The surface covered by the binder is made of two helical stretches and a loop of the target. One helix presents Arg53, Thr54, Thr56, Leu57, Lys58, Ile60, Thr61 and Leu62, with Arg63 just beyond it. The loop runs from Val97 to Leu101, and near it sit Ala171, His172, Trp175 and Lys178, followed by Thr179 at the chain's end. Asp123 and Arg124 add a neighbouring pair of opposite charges. The surface is therefore mixed, with greasy and aromatic patches bordered by charged side chains.

The target is an HNH nuclease domain-containing protein from Pseudomonas; HNH nucleases are enzymes that cut nucleic acids.

Target sequence: MMLQLQFNDRVALSSCNRRFFTLESTTLSEDGITISAANESSAFSPDGVEDNRTRTLKEITLRQGQGAFRSGLLTAYEGRCAISGSAVQQVLEAAHVTPYLGKETNHISNGLLLRSDLHTLWDRGLIYLCEELKLQLKPSLDTSEYASLAGEEIRARVANTPELSMAAVRAHREWCCKT

The binder is a 73-residue helical miniprotein.

Starting binder sequence: MSLVEVMVELMERDPFGFQYLLNIAREVAAERGYEPEELFDFIEEISPEEFERIQRERGVPRAIREEFREIAQ

Predicted structure:
């Protein structure tokens, strides 16, 4: 049975320990804007009229979480594409193994650092990983320049980083194979 | 249904198909002069029927196109 994701809230807000200022909400700062702790007031005021601006800041915070996602993957893969080993940072992208659907999907266990063309192939379901983390290609790529990557195990993450989520890898592969 | 509504429903049913189509929309929006942050505006402005045509023009797999159409009906 394929597990389907729940979409009750696209922007998940972590609970905050008011006494011990937790940083979960601050990890969502986008391009230097962080306002999570300041928004704990629930009283209605003219600030209620500003709820659309809070939503906009949540979107900005979400993009900053994207920045932390990229930074974490650069560290985890030592600045190299997880598949090809390329260190040309200008073409390296932080790829979600399962699609971005909110804060929880930005955990680095749900990411791969990929060369931009390989990221495109990943999102289009043309490449995926087996249980041994070896690259598999759809048959349409068998005559392409990508064929030389088939069967290669991806690069290991550096020590002390969260492991790649095998549940996410399996979900992506299952989708690739049925599409 | 509007394209926004179709895409929200697709996101719930098939996040991977959703991401595929979102990437297509991003590419087309960029070609039509939208800034990256204006992707939602692009999605609001085009119809599901226009987006179906885009999917065929861009070679989106039939399985994904049929899933989209089932929701859009």
């Amino acid at each position: 049975m394929m597990l389907q994701l729940q979409f009750n809230d696209r922007v998940a807000l972590s609970s905050c320990n008011r006494r011990f200022f937790t940083l979960e909400s601050t990890t969502l700062s986008e391009d230097g804007i962080t306002i999570s702790a300041a928004n704990e007031s629930s009283a209605f005021s003219p600030d209620g009229v500003e709820d659309n601006r809070t939503r906009t800041l949540k979107e900005i915070t979400l993009r900053q979480g994207q920045g932390a996602f990229r930074s974490g993957l650069l560290t985890a893969y030592e600045g190299r594409c997880a598949i090809s080993g390329s260190a040309v940072q200008q073409v390296l992208e932080a790829a979600h193994v399962t699609p971005y659907l909110g804060k929880e999907t930005n955990h680095i266990s749900n990411g791969l650092l990929l060369r931009s063309d390989l990221h495109t192939l990943w999102d289009r379901g043309l490449i995926y990983l087996c249980e041994e983390l070896k690259l598999q290609l759809k048959p349409s790529l068998d005559t392409s320049e990508y064929a030389s990557l088939a069967g290669e195990e991806i690069r290991a993450r550096v020590a002390n980083t969260p492991e790649l989520s095998m549940a996410a890898v399996r979900a992506h592969r299952e989708w690739c194979c049925k599409t | 249904m509007s394209l926004v509504e179709v895409m929200v429903e697709l996101m719930e049913r098939d996040p991977f198909g959703f991401q595929y189509l979102l990437n297509i929309a991003r590419e087309v929006a960029a070609e039509r002069g939208y800034e990256p942050e204006e992707l939602f505006d692009f999605i609001e402005e085009i119809s599901p029927e226009e987006f179906e045509r885009i999917q065929r023009e861009r070679g989106v797999p039939r399985a994904i196109r049929e899933e989209f159409r089932e929701i859009a009906q």

The structures are computed models, and each effect on binding described here is likewise calculated, not measured at the bench. Whether any of these proteins really binds is unknown. Each mutant is compared with the parent sequence, meaning the best design so far, and replaces it only if it is predicted to bind better. At the outset the parent is the starting sequence, whose position on the target the model cannot settle.

## G17R

The first mutation replaces Gly17, in the binder's helix 2, with arginine. This swaps the smallest residue for a long, positively charged one. Because the parent has no reliable placement, no contacts can be assigned to Gly17.

The mutant scores level with the parent sequence, which is kept. Arg17 has no dependable contacts either, so the models offer no structural reason for the result.

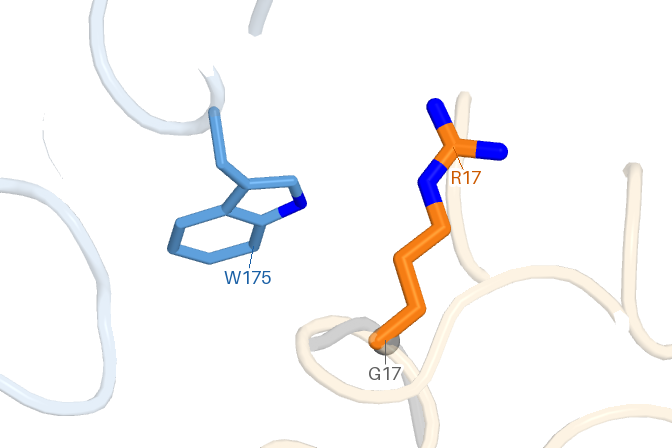
Close-up of G17R, with the old side chain in gray, the new one in orange and the target's Trp175 in blue. These views use one predicted model apiece and draw its polar contacts as dashes; the text follows the consensus of the predictions, so the two can differ.

## F16L

Next to that glycine, Phe16 is changed to leucine. Both side chains are nonpolar, but leucine is smaller and has no aromatic ring. The parent is still the starting sequence, so what Phe16 touches remains unclear.

The mutant is a poorer predicted binder, and the parent sequence stays. The new placement is no more certain than the old. The loss of the aromatic ring may matter, though no contacts are available to confirm it.

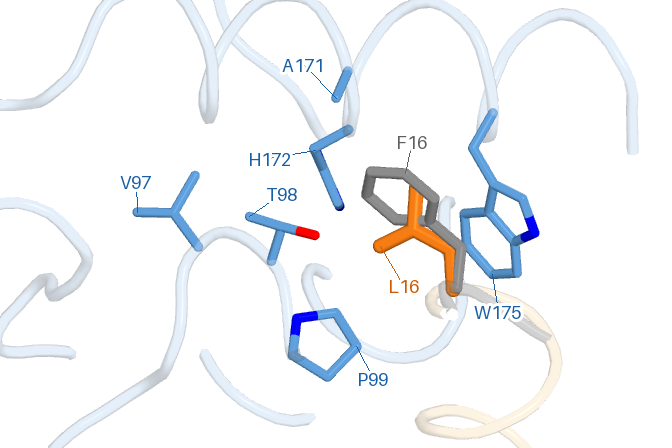
Close-up of F16L beside the target's Val97, Thr98, Pro99, Ala171, His172 and Trp175.

## Y20S

One helical turn further along, Tyr20 becomes serine. A large aromatic side chain gives way to a small polar one. The contacts of Tyr20 in the parent cannot be read with confidence.

The modelled interaction gets much stronger, and this mutant becomes the parent sequence. The binder now has a confident placement, in which the side chain of Ser20 hydrogen-bonds to the backbone of the target's Asp123. That bond may contribute, but with no reliable earlier pose to compare, the contacts cannot account for the size of the gain.

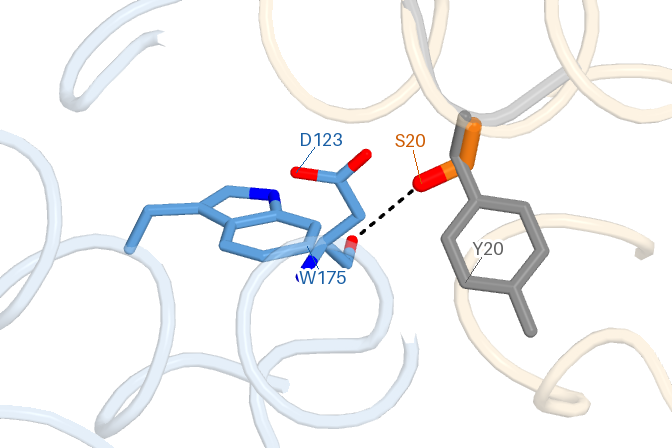
Close-up of Y20S beside the target's Asp123 and Trp175.

## F16Y

With a settled pose, the surroundings of Phe16 become visible. Its ring rests against Thr98, Pro99, Ala171, His172 and Trp175 of the target. The mutation to tyrosine keeps the ring and adds a hydroxyl group.

This mutant is predicted to bind worse than the parent sequence, which is retained. Tyr16 still touches Thr98, Pro99, His172 and Trp175, but not Ala171. Elsewhere, the binder's Gln19 gains contact with Asp123, while its Ala63 loses Thr179. A likely reason is that the added polar group suits this largely nonpolar site less well.

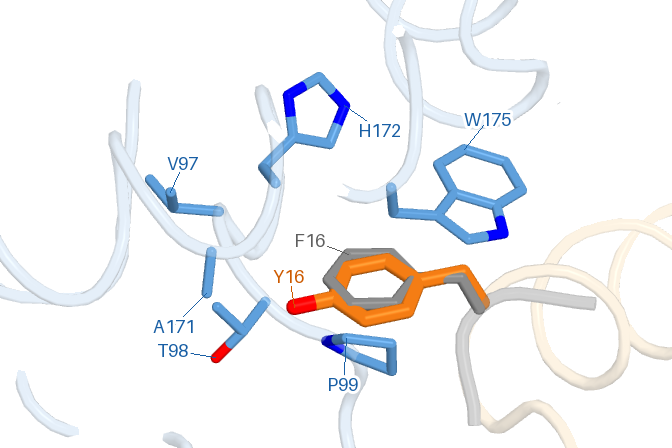
Close-up of F16Y beside the target's Val97, Thr98, Pro99, Ala171, His172 and Trp175.

## M11Q, P15R and S20V

Three mutations arrive together. Met11, in helix 1, lies against Thr56 and becomes glutamine. Pro15, in helix 2, touches Pro99 and Leu101 and becomes arginine. Ser20, with its hydrogen bond to the backbone of Asp123, becomes valine.

The triple mutant scores far below the parent sequence, and none of its mutations is kept. The model no longer places the binder confidently, so no new contacts can be listed. Putting polar and charged side chains at nonpolar contacts, and removing the serine's hydrogen bond, could each contribute. The combination does not show which matters most.

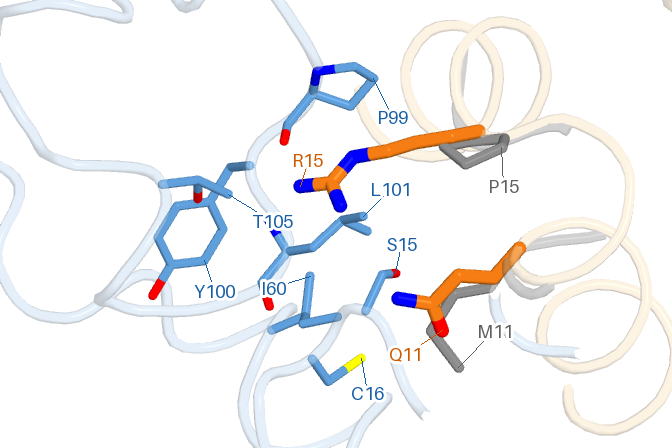
Close-up of M11Q and P15R, laid onto the parent's pose, beside the target's Ser15, Cys16, Ile60, Pro99, Tyr100, Leu101 and Thr105.

## S20Y, E35L and A63M

Another triple mutant returns position 20 to tyrosine, giving up Ser20's hydrogen bond to the Asp123 backbone. It also changes Glu35, a loop residue with no steady target contact, to leucine. In helix 5, Ala63, which touches Thr179, becomes the longer methionine.

The mutant is a better predicted binder, and all three mutations pass into the parent sequence. Tyr20 now lies against Arg124, and Met63 reaches both Lys178 and Thr179. Leu35 still touches nothing steadily. Elsewhere, Met11 adds contact with Leu101, and the binder's Glu27 forms a salt bridge with Arg124. The larger side chains at 20 and 63 may help by covering more of the target, but their separate effects are unknown.

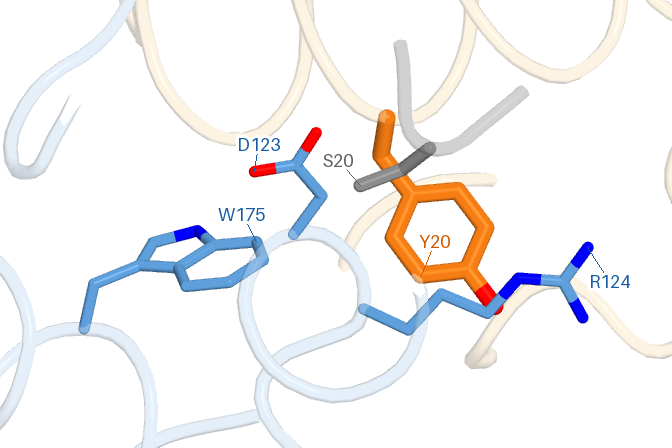
Close-up of S20Y beside the target's Asp123, Arg124 and Trp175.

## F16T

Phe16 is tested again, this time as threonine, which is smaller, more polar and not aromatic. In the current parent, the phenylalanine still contacts Thr98, Pro99, Ala171, His172 and Trp175.

The modelled interaction gets much weaker, so phenylalanine stays. The confident pose disappears, and with it any reliable contacts for Thr16. Threonine is probably too small to replace the ring's broad nonpolar surface.

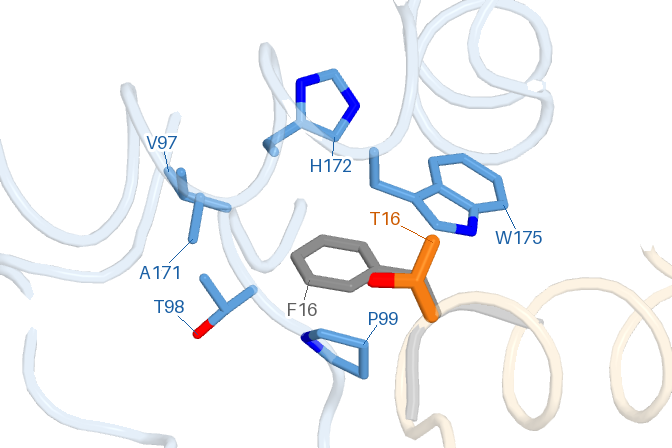
Close-up of F16T, laid onto the parent's pose, beside the target's Val97, Thr98, Pro99, Ala171, His172 and Trp175.

## R26P

Arg26, in helix 2, lies near the target's Arg63, and two positive charges repel. Proline removes the binder's charge, but it is also a residue that fits poorly within a helix.

The mutant is predicted to bind far worse, and Arg26 remains. No dependable placement survives for Pro26. Damage to the helix probably outweighs any relief from the like charges.

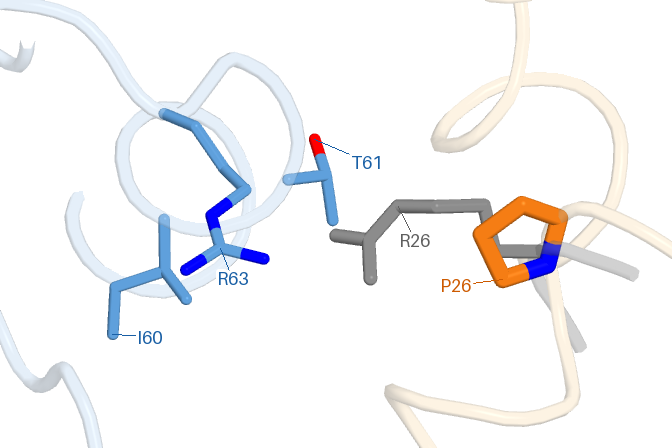
Close-up of R26P, laid onto the parent's pose, beside the target's Ile60, Thr61 and Arg63.

## F18K, L39F and F40I

These three mutations affect neighbouring parts of the interface. Phe18, in helix 2, touches Leu57, Ile60 and Leu101 and becomes lysine. In helix 3, Leu39 rests on Thr61 and becomes phenylalanine, while Phe40 contacts Leu57, Lys58 and Thr61 and becomes isoleucine.

Together they make a much poorer predicted binder, and the parent sequence is unchanged. The binder loses its confident placement, leaving no new contacts to describe. Lysine's charge seems ill suited to the nonpolar surroundings of position 18, but the three effects cannot be separated here.

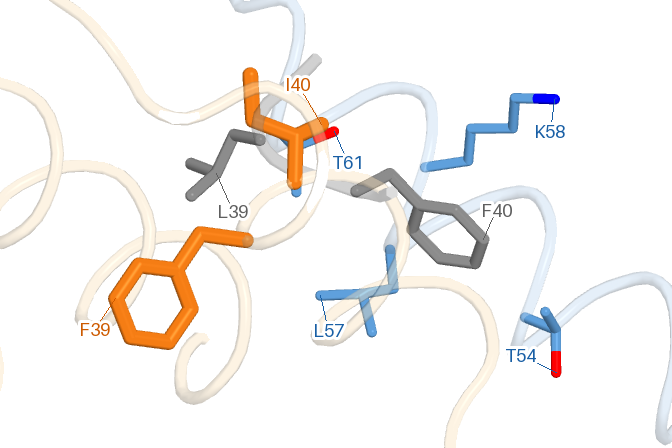
Close-up of F40I and L39F, laid onto the parent's pose, beside the target's Thr54, Leu57, Lys58 and Thr61.

## M11E and I64V

Met11 now touches both Thr56 and Leu101. It is changed to glutamate, which carries a negative charge. In helix 5, Ile64, which makes only slight contact with Trp175, becomes the slightly smaller valine.

The double mutant scores below the parent sequence, which carries on unaltered. Glu11 keeps Leu101 but loses Thr56, while Val64 retains the same slight contact with Trp175. A charged group may be a poor match for Leu101, although the pair does not isolate the effect of position 11.

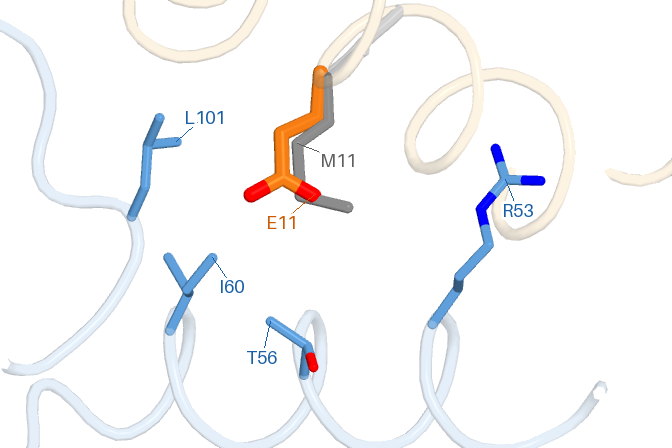
Close-up of M11E beside the target's Arg53, Thr56, Ile60 and Leu101.

## F16M and Y20I

This double mutant removes two aromatic rings from helix 2. Phe16, still set among Thr98, Pro99, Ala171, His172 and Trp175, becomes methionine. Tyr20, which lies against Arg124, becomes isoleucine.

Predicted binding worsens by a wide margin, and both aromatic residues stay in the parent. Neither new side chain has a reliable position on the target. Both replacements are nonpolar, so greasiness alone does not seem to be enough, though the pair leaves open which loss matters more.

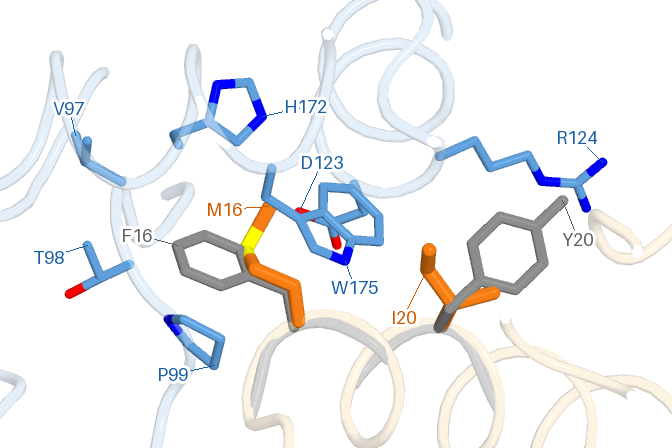
Close-up of F16M and Y20I, laid onto the parent's pose, beside the target's Val97, Thr98, Pro99, Asp123, Arg124, His172 and Trp175.

## Y20N

Here Tyr20 changes alone, to asparagine. The tyrosine's contact with Arg124 is at stake, and the replacement is smaller, polar and without a ring.

The mutant falls far below the parent sequence in predicted binding, so tyrosine is kept. Asn20 has no confident contacts. Losing the ring may be costly in this parent, but small size and polarity cannot be the whole explanation, since serine served well here in an earlier one.

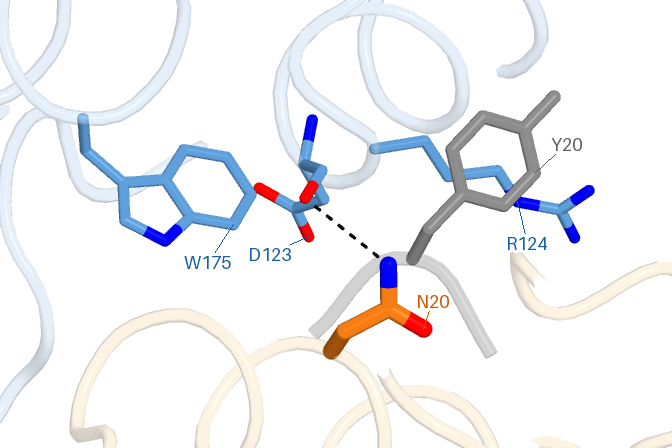
Close-up of Y20N beside the target's Asp123, Arg124 and Trp175.

## M7F

Met7, in helix 1, makes only marginal contact with the target's Leu57. The mutation to phenylalanine keeps the position nonpolar and adds an aromatic ring.

The mutant is predicted to bind better and becomes the parent sequence. Phe7 makes a firmer contact with Leu57. Its larger nonpolar surface is the likely reason.

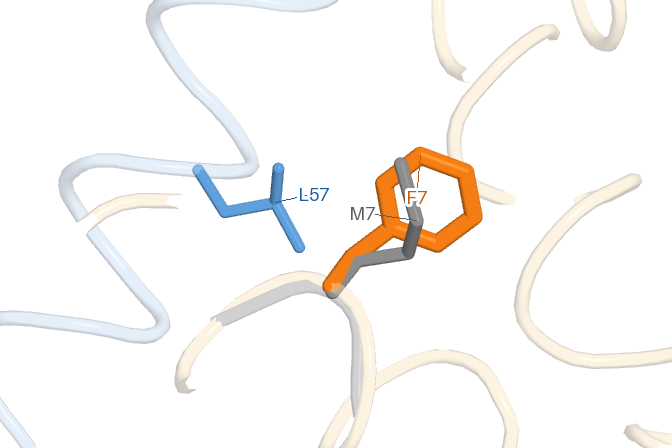
Close-up of M7F beside the target's Leu57.

## I43S

Ile43, in helix 3, only grazes Thr61. Serine is smaller and polar in its place.

The modelled interaction becomes much weaker, and isoleucine is retained. Ser43 has no steady contact with the target. Losing so slight a contact does not readily explain so large a drop.

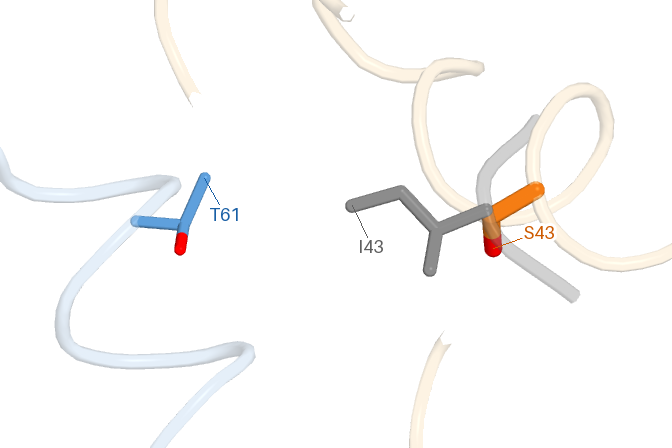
Close-up of I43S beside the target's Thr61.

## E5Q and Y34W

Two mutations fall away from the direct interface. Glu5, in helix 1, becomes glutamine and loses its negative charge. Tyr34, in a loop, becomes tryptophan, another aromatic residue. Neither original side chain steadily touches the target.

This pair scores above the parent sequence, and both mutations are carried forward. Gln5 and Trp34 make no steady target contacts either, so the contacts do not explain the gain, nor can it be assigned to one mutation.

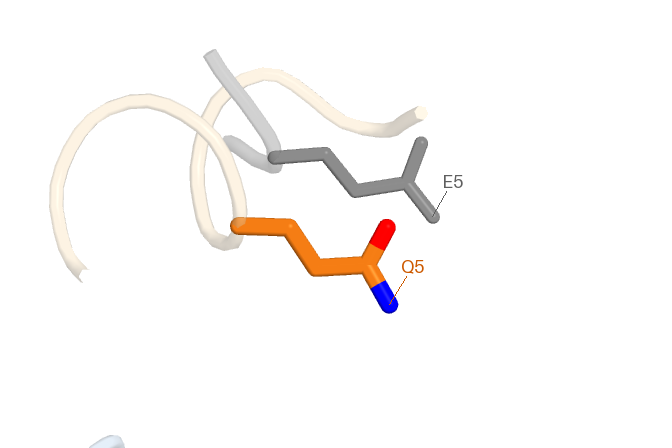
Close-up of E5Q, where no target residue is close enough to be drawn.

## F40I

The isoleucine mutation at position 40 is now tested alone. Phe40 touches Thr54, Leu57, Lys58 and Thr61 in the current parent.

The mutant is a poorer predicted binder, and phenylalanine stays. Ile40 keeps Leu57 and Lys58 but loses both threonines. Its smaller side chain probably covers less of the target.

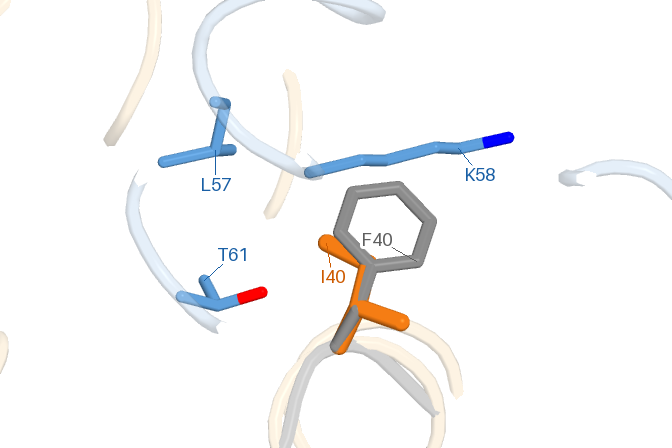
Close-up of F40I beside the target's Leu57, Lys58 and Thr61.

## The selected design

The best design overall is the E5Q and Y34W mutant, which also carries E35L, A63M and M7F. Position 20 is tyrosine again, as at the start. Its predicted binding is far better than that of the starting sequence, and its modelled placement is confident.

Final binder sequence: MSLVQVFVELMERDPFGFQYLLNIAREVAAERGWLPEELFDFIEEISPEEFERIQRERGVPRMIREEFREIAQ

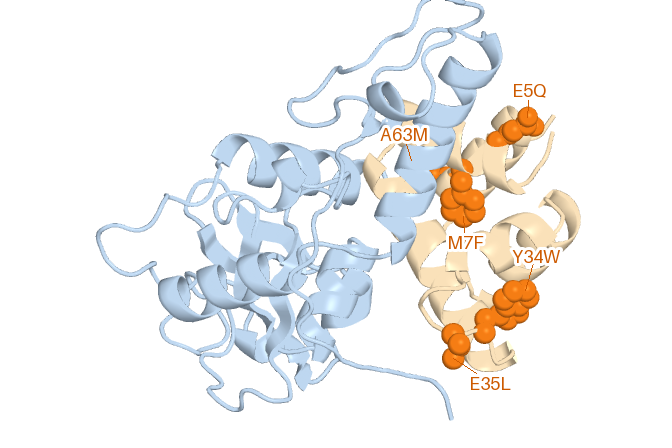
The whole final complex, with the target in pale blue, the binder in pale orange and the side chains that differ from the start as orange spheres.

## What this target wants from a binder

The predictions most consistently favor phenylalanine at position 16, among Thr98, Pro99, Ala171, His172 and Trp175. Leucine, tyrosine and threonine each do worse there alone, and methionine does worse alongside a second mutation. A nonpolar aromatic ring is the safest choice.

Around Leu57, large nonpolar side chains are favored. Phe7 improves on methionine, and Phe40 outperforms isoleucine. Phe18 also belongs to this patch, touching Leu57, Ile60 and Leu101, though its replacement by lysine was tried only in combination. Met11 and Pro15 extend the nonpolar contact to Leu101. Polar or charged substitutes there appear only in weaker combinations, so avoiding them is sensible but not proven.

Position 20 depends on its context. Serine succeeds in one parent, while tyrosine contacts Arg124 and Trp175 in the final design, where asparagine would be a risky choice. At position 63, methionine reaches Lys178 and Thr179, but its own contribution is not isolated.

Charge should complement the target. In the final model, the binder's Glu9 and Glu12 pair with Arg53, and Glu27 pairs with Arg124, while Gln19 and Asn23 hydrogen-bond with Asp123. None of these five was mutated, so their importance is inferred from contacts alone. Finally, the predictions warn against proline at helical position 26 and serine at position 43, a reminder that a residue with little or no favorable contact can still matter.